# Fitting an antibody Fv to a WG repeat-containing protein

The residue to notice first is a tryptophan on the target, a WG repeat-containing protein from Flavobacteriia. It sits in a loop, near a patch of small nonpolar residues and a group of lysines. The binder is an antibody Fv, with each chain numbered sequentially instead of by an antibody scheme. Nothing here rests on measurement, as every structure and outcome is predicted.

Target sequence: MKKYLLLLLLSVSLNGMAQEKNHYKKVFNYGEYKTDWALVQNITGTYGFINKEGKEVVPAIYLKIYPFETHKNKKYALIKNVAGAYGFIDENGQEAVKAIYWKKEEATQQLTMLTKK

Starting design: VH: EVQLVQSGAEVKKPGESLKISCKGSGYTSDDQLIGWVRQMPGKGLEWMGIIDFEDSEARYSPSFQGQVTISADKSITTAYLQWSSLKASDTAMYYCARGGDKEPTGFAYWGQGTLVTVSS VL: DIVMTQTPLSSPVTLGQPASISCRSSQSLLHINGQTYLSWLQQRPGQPPRLLIYKVSNRASGVPDRFSGSGAGTDFTLKISRVEAEDVGVYYCMQTTQLPYTFGGGTKVEIK

Backbone model:
């Protein structure tokens, strides 16, 4: 009990120091979007993800990242880039649907086509 | 037709507040981004920030963070640029701009500009 | 921040002759999605800016074909094949690949 609390406090403290050194405006709680990932917001207001080692697994370049949703037994998150275009990232942080679609519905259609193959 | 119509010219003194507007018409998209651009007299263009009408969340250039407030009223398709305390160095032309329907980031549509003059 | 550097600062041109404007960025404008969000704007005297070119080489609606854009990575060019009197003004490159968006310093085109 005390050992787990100390490890939790150490983890939170180390993440806080990493946040400040990496110049994030905000670091959200781990696990809100995906296990072991924390949403981060950089100074210009764009979003990405870091893992528990503090490595950017998704670069902080998106205007908005939506919650992960299940599509055919895999999870994808809708994203909106600084161009205002929509796409989807997969659980590896890669754009499974490139962010080049100007409507959410267009990007979703592309995801549906990809997941039906 | 898409139009961005800005509020009229302003003559102000240092320390006064100001809120200028950019009203869009000819479209009703909750996905639109509206940018604000400053042009100081005889100078180039400076991007101040953007606002996303989907969630009314603004993003600022570091040079303007904390200097101005960008906001929106989605119900009347209007973006705002606001100062709590004007400085003489805020004297400039201010433009709002929107991307085109085929290329949202190209700034295909521009307002006519709002001249703000701040002098003692 | 991506710094955009335009040359020349001023381009006096004989009517009917070509003009060429360079824009260089401090880092690649290639977006992670494979697009390059480099635009060119024209500002005629006393007017708001006007979009000429988007995504490097695509002409905006109503822009004459004497305007062409080219380039990749960090090095971009706007060409006017035959300058007309109405082309007088200041030309800006702009990147929207990442925030903050940034403009070049401008190039004044004028008839000599």

The tryptophan is target W102, and heavy CDR3 lies against it. Acidic residues in heavy CDR2 face target K64, K80 and K104, while the light chain covers target T46, I61, V82, A83 and I100. Each mutant is made from the working design, meaning the best one so far, and compared with it.

## Heavy CDR3 beside the tryptophan

The G to P substitution at heavy position 106 boosts predicted affinity for the target. The glycine has no stable contact, whereas the proline ring rests against target A83 and W102. Proline probably helps by supplying nonpolar surface and stiffening the loop. Other contacts shift too: the heavy G100 backbone gains a hydrogen bond to target W102 and heavy E57 gains one to target Q41, while heavy E54 lets go of target K80 and Y86. The proline is carried forward.

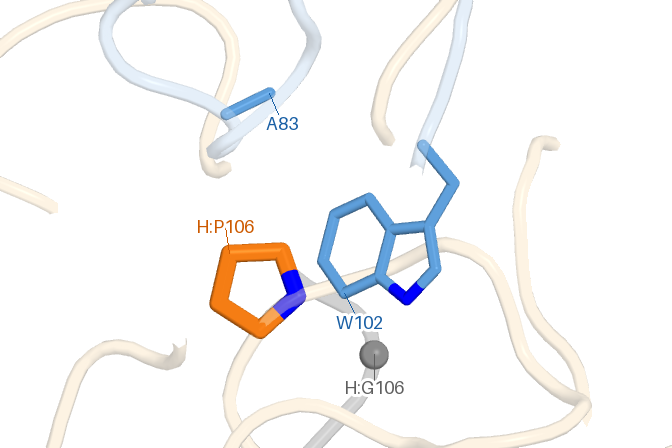
G to P at heavy position 106 beside target A83 and W102, with the old binder laid onto the new pose, the old residue gray, the new one orange and the target blue. Only one of the repeated predictions is pictured each time, with dashes for its possible hydrogen bonds; the text goes by what most predictions agree on, which may be fewer bonds.

Per the model, T to V at heavy position 105 probably leaves recognition of the target intact. Threonine only grazes target W102, and valine only grazes A83 and W102. Trading a hydroxyl for a methyl seems to matter little at such a loose contact, and the working design keeps threonine.

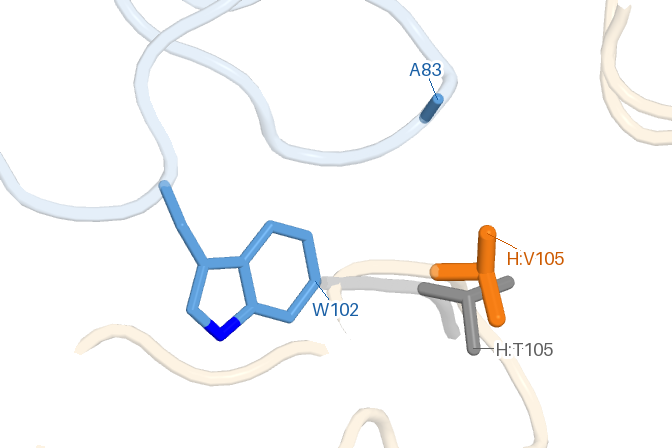
T to V at heavy position 105, with target A83 and W102.

With G to T at heavy position 100, computed affinity is seemingly lower than that of the working design. The glycine backbone forms a hydrogen bond to target W102, but threonine merely brushes that residue. A branched side chain may disfavor the backbone shape that glycine allows here, so glycine stays.

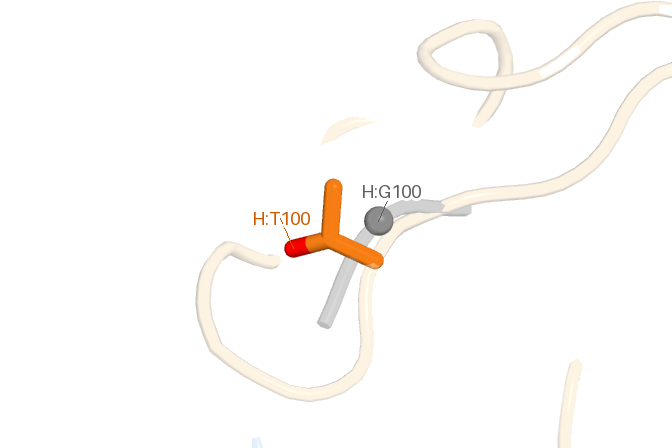
G to T at heavy position 100, with the old binder laid onto the new pose and no target residue near enough to draw.

## Around target L63 and V82

As for L to I at heavy position 33, T to V at heavy position 105 and T to A at light position 96 together, predicted binding improves. Heavy I33 leans on target L63 just as leucine does, heavy V105 skims target A83, and light A96 retains a faint touch on target V82. Elsewhere, heavy E54 recovers its salt bridge to target K80 and its hydrogen bond to Y86. Heavy S29 meets target W102, although heavy G100 loses its bond there. The benefit may come from these indirect shifts, and no single substitution can claim it. All three enter the working design.

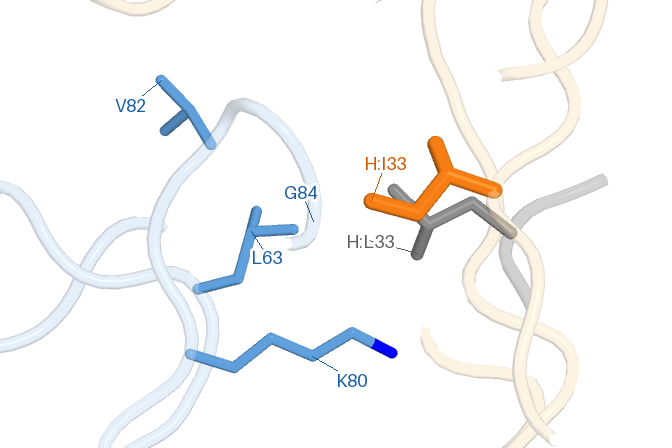
L to I at heavy position 33, with target L63, K80, V82 and G84.

If the binder takes D to W at heavy position 31, D to W at heavy position 55 and L to S at light position 99, it is expected to bind far less strongly. The mutant cannot be placed reliably on the target, so only the old contacts are informative. Heavy D31 hydrogen bonds to target Y86, heavy D55 pairs with target K64, and light L99 covers target T46 and V82. Lost charge, added bulk and lost nonpolar contact could each contribute. None of these substitutions is kept.

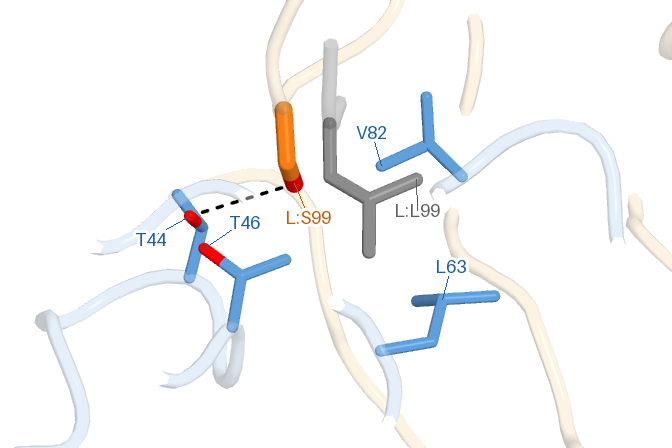
L to S at light position 99, with target T44, T46, L63 and V82.

The mutant with T to S at heavy position 28 and I to P at heavy position 50 looks, in the prediction, like a much worse binder than the working design. Heavy residue 28 only trades a glancing contact with target W102 for one with K103. Heavy I50, however, sits against target L63, and proline keeps no lasting contact. Heavy E54 also loses target K80 and Y86. Proline may distort the strand leading into the acidic loop, though its effect is not isolated. Both substitutions are dropped.

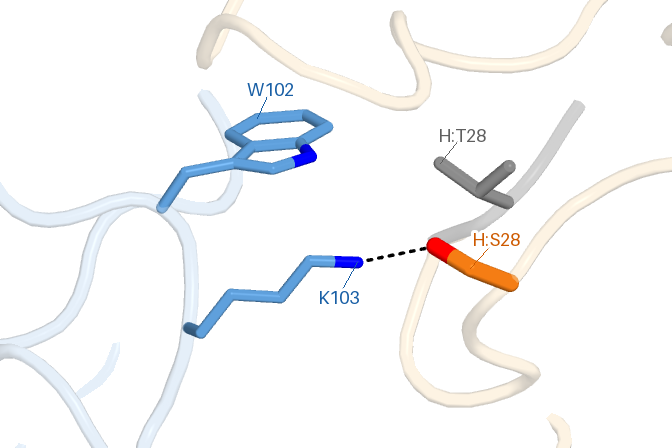
T to S at heavy position 28, with target W102 and K103.

## The base of heavy CDR3 and light CDR1

Combining G to R at heavy position 99 with H to D at light position 31 boosts modelled affinity. Where glycine has no consistent contact, arginine lies against target W102 and hydrogen bonds to the backbone of G84 and W102. Light residue 31 hardly reaches the target in either form, but nearby light N33 gains a hydrogen bond to target E95 and contact with K98. Meanwhile, heavy I33 and I50 ease away from target L63. Either substitution could be responsible, and both are carried forward.

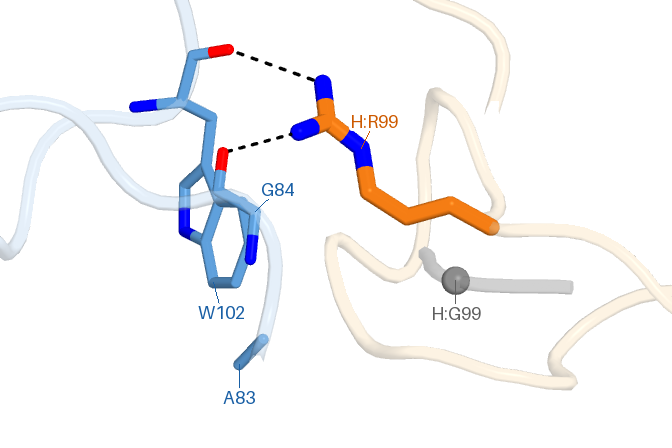
G to R at heavy position 99, with target A83, G84 and W102.

Per the model, the reversal R to G at heavy position 99 probably leaves recognition intact. The arginine's hydrogen bonds disappear, while heavy Q32 settles against target W102 and the heavy D31 backbone bonds to target K80. For all its contacts, arginine appears dispensable, which suggests that light D31 accounts for much of the preceding gain. The working design retains R99.

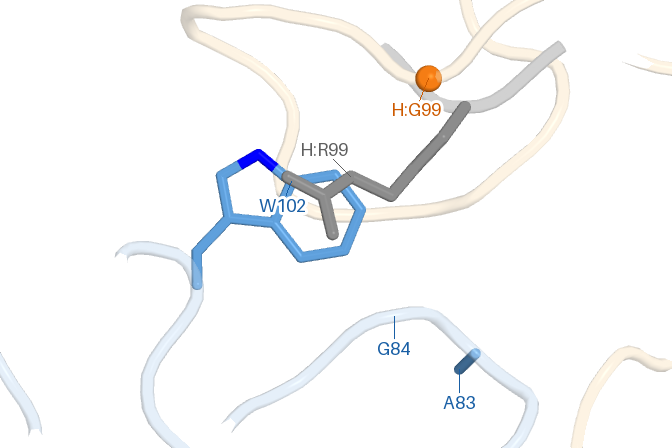
R to G at heavy position 99, with target A83, G84 and W102.

With Y to D at light position 37, predicted affinity is seemingly the same as that of the working design. Tyrosine presses on target A83, which aspartate scarcely reaches. New contacts from light Y101 to target V82 and from heavy I50 to target L63 may compensate, or the ring may simply contribute little. Tyrosine stays.

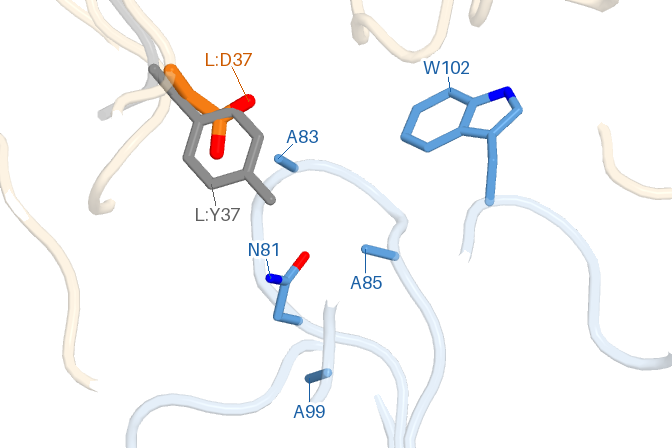
Y to D at light position 37, with target N81, A83, A85, A99 and W102.

In the case of D to Y at heavy position 31, D to T at heavy position 55 and R to K at heavy position 99, computed binding is unaffected. Heavy Y31 gives up the hydrogen bond to target Y86, and heavy T55 touches target K64 without a salt bridge. Lysine preserves arginine's bond to the target G84 backbone and its contact with W102. Neither aspartate seems essential, at least in this combination. The working design is unchanged.

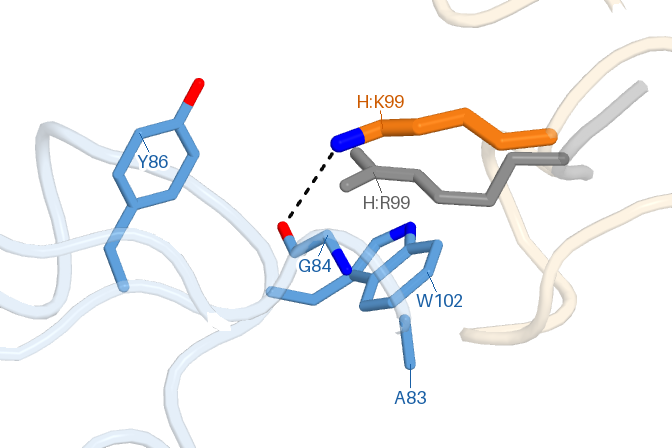
R to K at heavy position 99, with target A83, G84, Y86 and W102.

If the binder carries R to L at heavy position 99 and P to V at heavy position 104, it is predicted to bind just as strongly. Leucine cannot make arginine's side-chain hydrogen bonds and only skims target A83 and G84. Valine maintains proline's contact with target W102 and extends to A83 and A85, so another compact nonpolar residue seems acceptable here. Neither substitution is adopted.

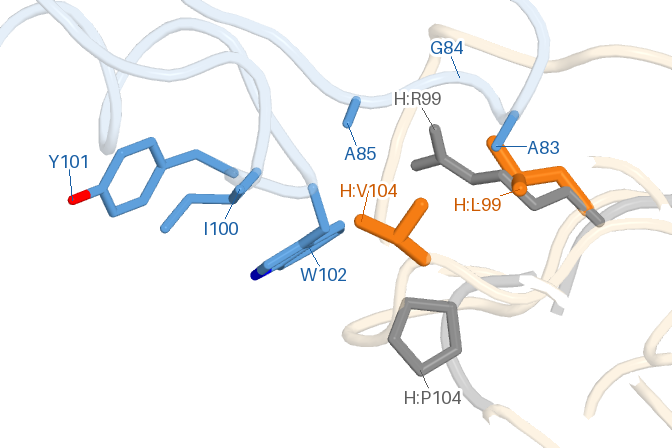
P to V at heavy position 104 and R to L at heavy position 99, with target residues including A83, G84, A85 and W102.

## The target surface from T46 to I100

The mutant with I to R at heavy position 33 looks like neither a better nor a worse binder in the model. Isoleucine sits loosely near target L63, K80 and G84. Arginine makes firmer contact with L63 but brings its positive charge close to K80, so packing and repulsion may cancel. Isoleucine remains.

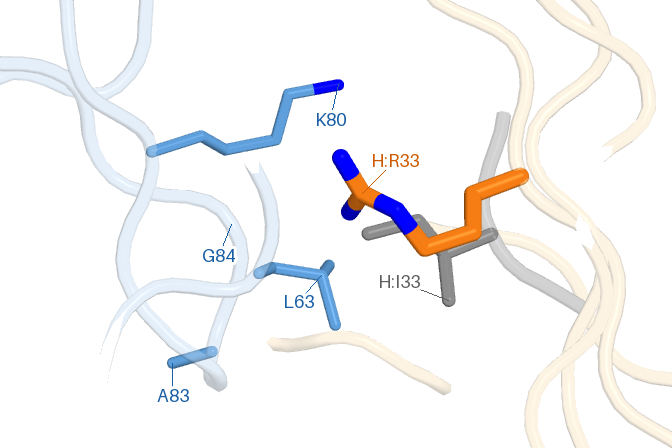
I to R at heavy position 33, with target L63, K80, A83 and G84.

Pairing Q to R at light position 35 with L to Y at light position 99 severely compromises predicted affinity. Arginine lies against target I100 as glutamine does, and tyrosine keeps leucine's contacts with target T46 and V82 while adding L63. These contacts do not explain the loss. The ring may fit poorly, or the added charge may be unwelcome on a lysine-rich target. The pair is discarded.

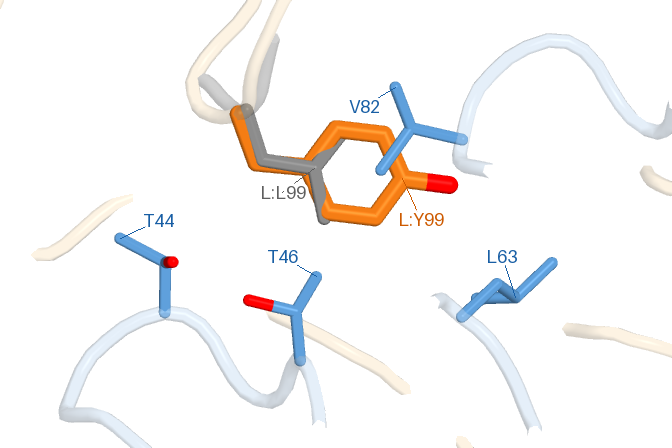
L to Y at light position 99, with target T44, T46, L63 and V82.

Per the model, combining P to Y at heavy position 104, Y to Q at light position 37 and L to H at light position 99 probably impairs recognition. Heavy Y104 still meets target W102, and light Q37 still meets target A83. Histidine holds target V82 but loses T46, and heavy R59 loses its hydrogen bond to the target G45 backbone. Replacing the leucine is a plausible cause, although the other substitutions cannot be excluded. The working design stands.

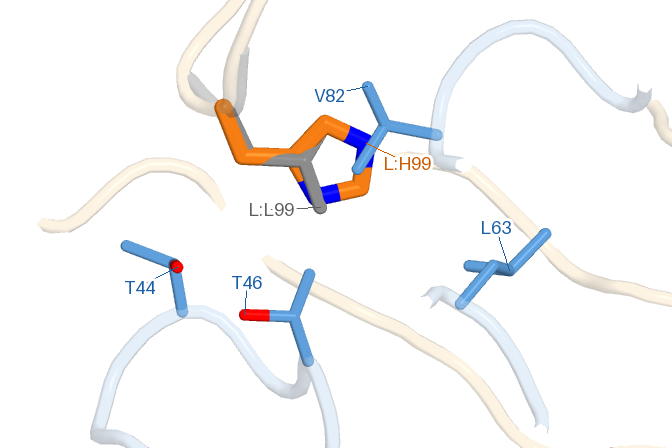
L to H at light position 99, with target T44, T46, L63 and V82.

## The loops over target A83

With V to G at heavy position 105, modelled affinity appears to match that of the working design. Valine just brushes target W102, and glycine is similarly marginal at A83 and W102. Heavy P106 loosens from target A83 and heavy E54 loses its salt bridge to target K80, with no evident cost. Valine is retained, though this side chain seems to matter little.

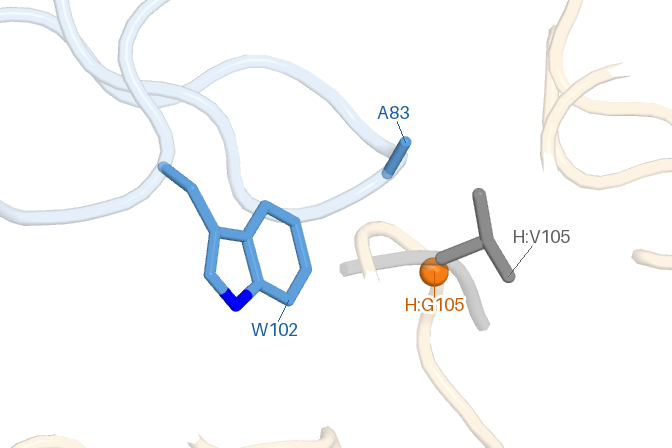
V to G at heavy position 105, with target A83 and W102.

As for R to G at heavy position 99 together with P to G at heavy position 106, predicted binding suffers. Neither glycine holds on to the target, so arginine's contacts with G84 and W102 and proline's with A83 are gone, although heavy V105 moves against A83. Since removing arginine alone is neutral, the loss points to proline, in agreement with the first mutant. Both original residues of the working design stay.

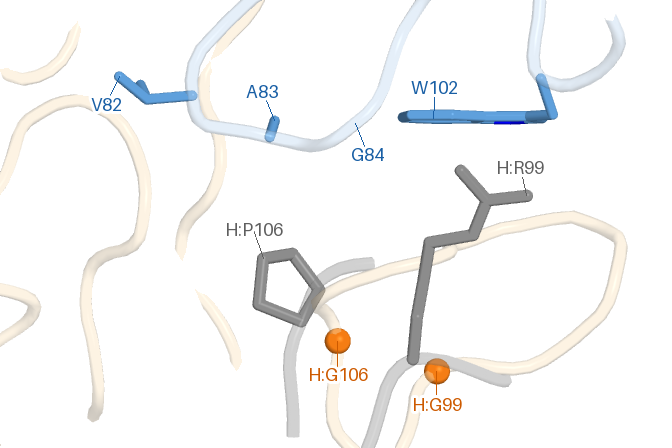
R to G at heavy position 99 and P to G at heavy position 106, with target V82, A83, G84 and W102.

If the binder is given R to F at heavy position 99 and Y to H at light position 37, it is expected to bind just as strongly. Phenylalanine exchanges arginine's hydrogen bonds for nonpolar contact with target A83 and G84, while histidine takes over tyrosine's place against A83. Both positions again seem permissive, and the working design does not change.

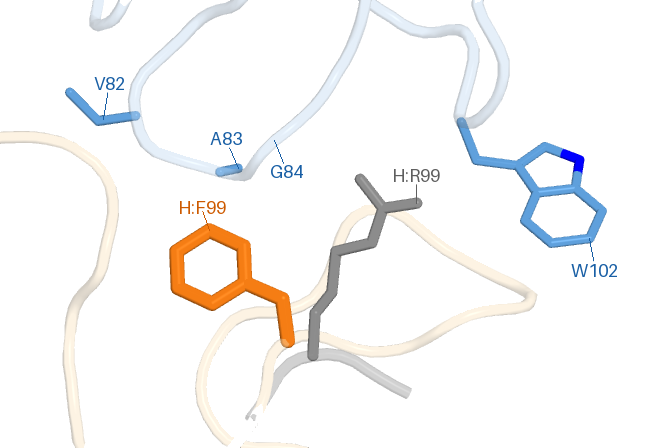
R to F at heavy position 99, with target V82, A83, G84 and W102.

## The whole interface

The best design overall is the one reached by adding heavy R99 and light D31, and it also carries heavy I33, V105 and P106 and light A96. It is predicted to bind far better than the starting design, with a confidently modelled interface.

Final design: VH: EVQLVQSGAEVKKPGESLKISCKGSGYTSDDQIIGWVRQMPGKGLEWMGIIDFEDSEARYSPSFQGQVTISADKSITTAYLQWSSLKASDTAMYYCARRGDKEPVPFAYWGQGTLVTVSS VL: DIVMTQTPLSSPVTLGQPASISCRSSQSLLDINGQTYLSWLQQRPGQPPRLLIYKVSNRASGVPDRFSGSGAGTDFTLKISRVEAEDVGVYYCMQATQLPYTFGGGTKVEIK

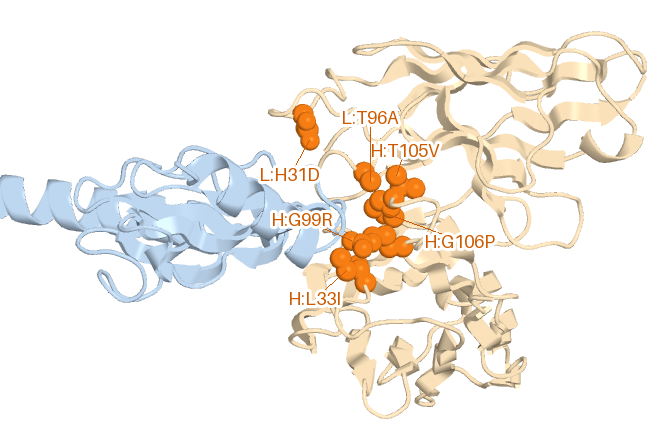
The final complex, with the target pale blue, the binder pale orange and the side chains that differ from the start as orange spheres.

The predictions most clearly favor proline at heavy position 106, against target A83, and glycine over threonine at heavy position 100. Less directly, they favor aspartate at light position 31, whose neighbor N33 engages target E95 and K98. They also lean toward aliphatic side chains at light position 99, where leucine covers target T46 and V82, and at heavy position 50, near target L63, though neither position is ever changed alone.

The modelled polar interface rests largely on heavy CDR2. Its D52, E54 and D55 meet the target lysines, E57 bonds to target Q41 and Y47, and R59 bonds to the target backbone. Of these, only D55 is varied, and it tolerates threonine. Heavy positions 99 and 105 and light position 37 accept quite different side chains.

The changes to avoid, according to the predictions, are glycine at heavy position 106 and threonine at heavy position 100. Combined substitutions also argue for caution with proline at heavy position 50, tryptophans at heavy positions 31 and 55, arginine at light position 35, and polar or aromatic replacements for light L99.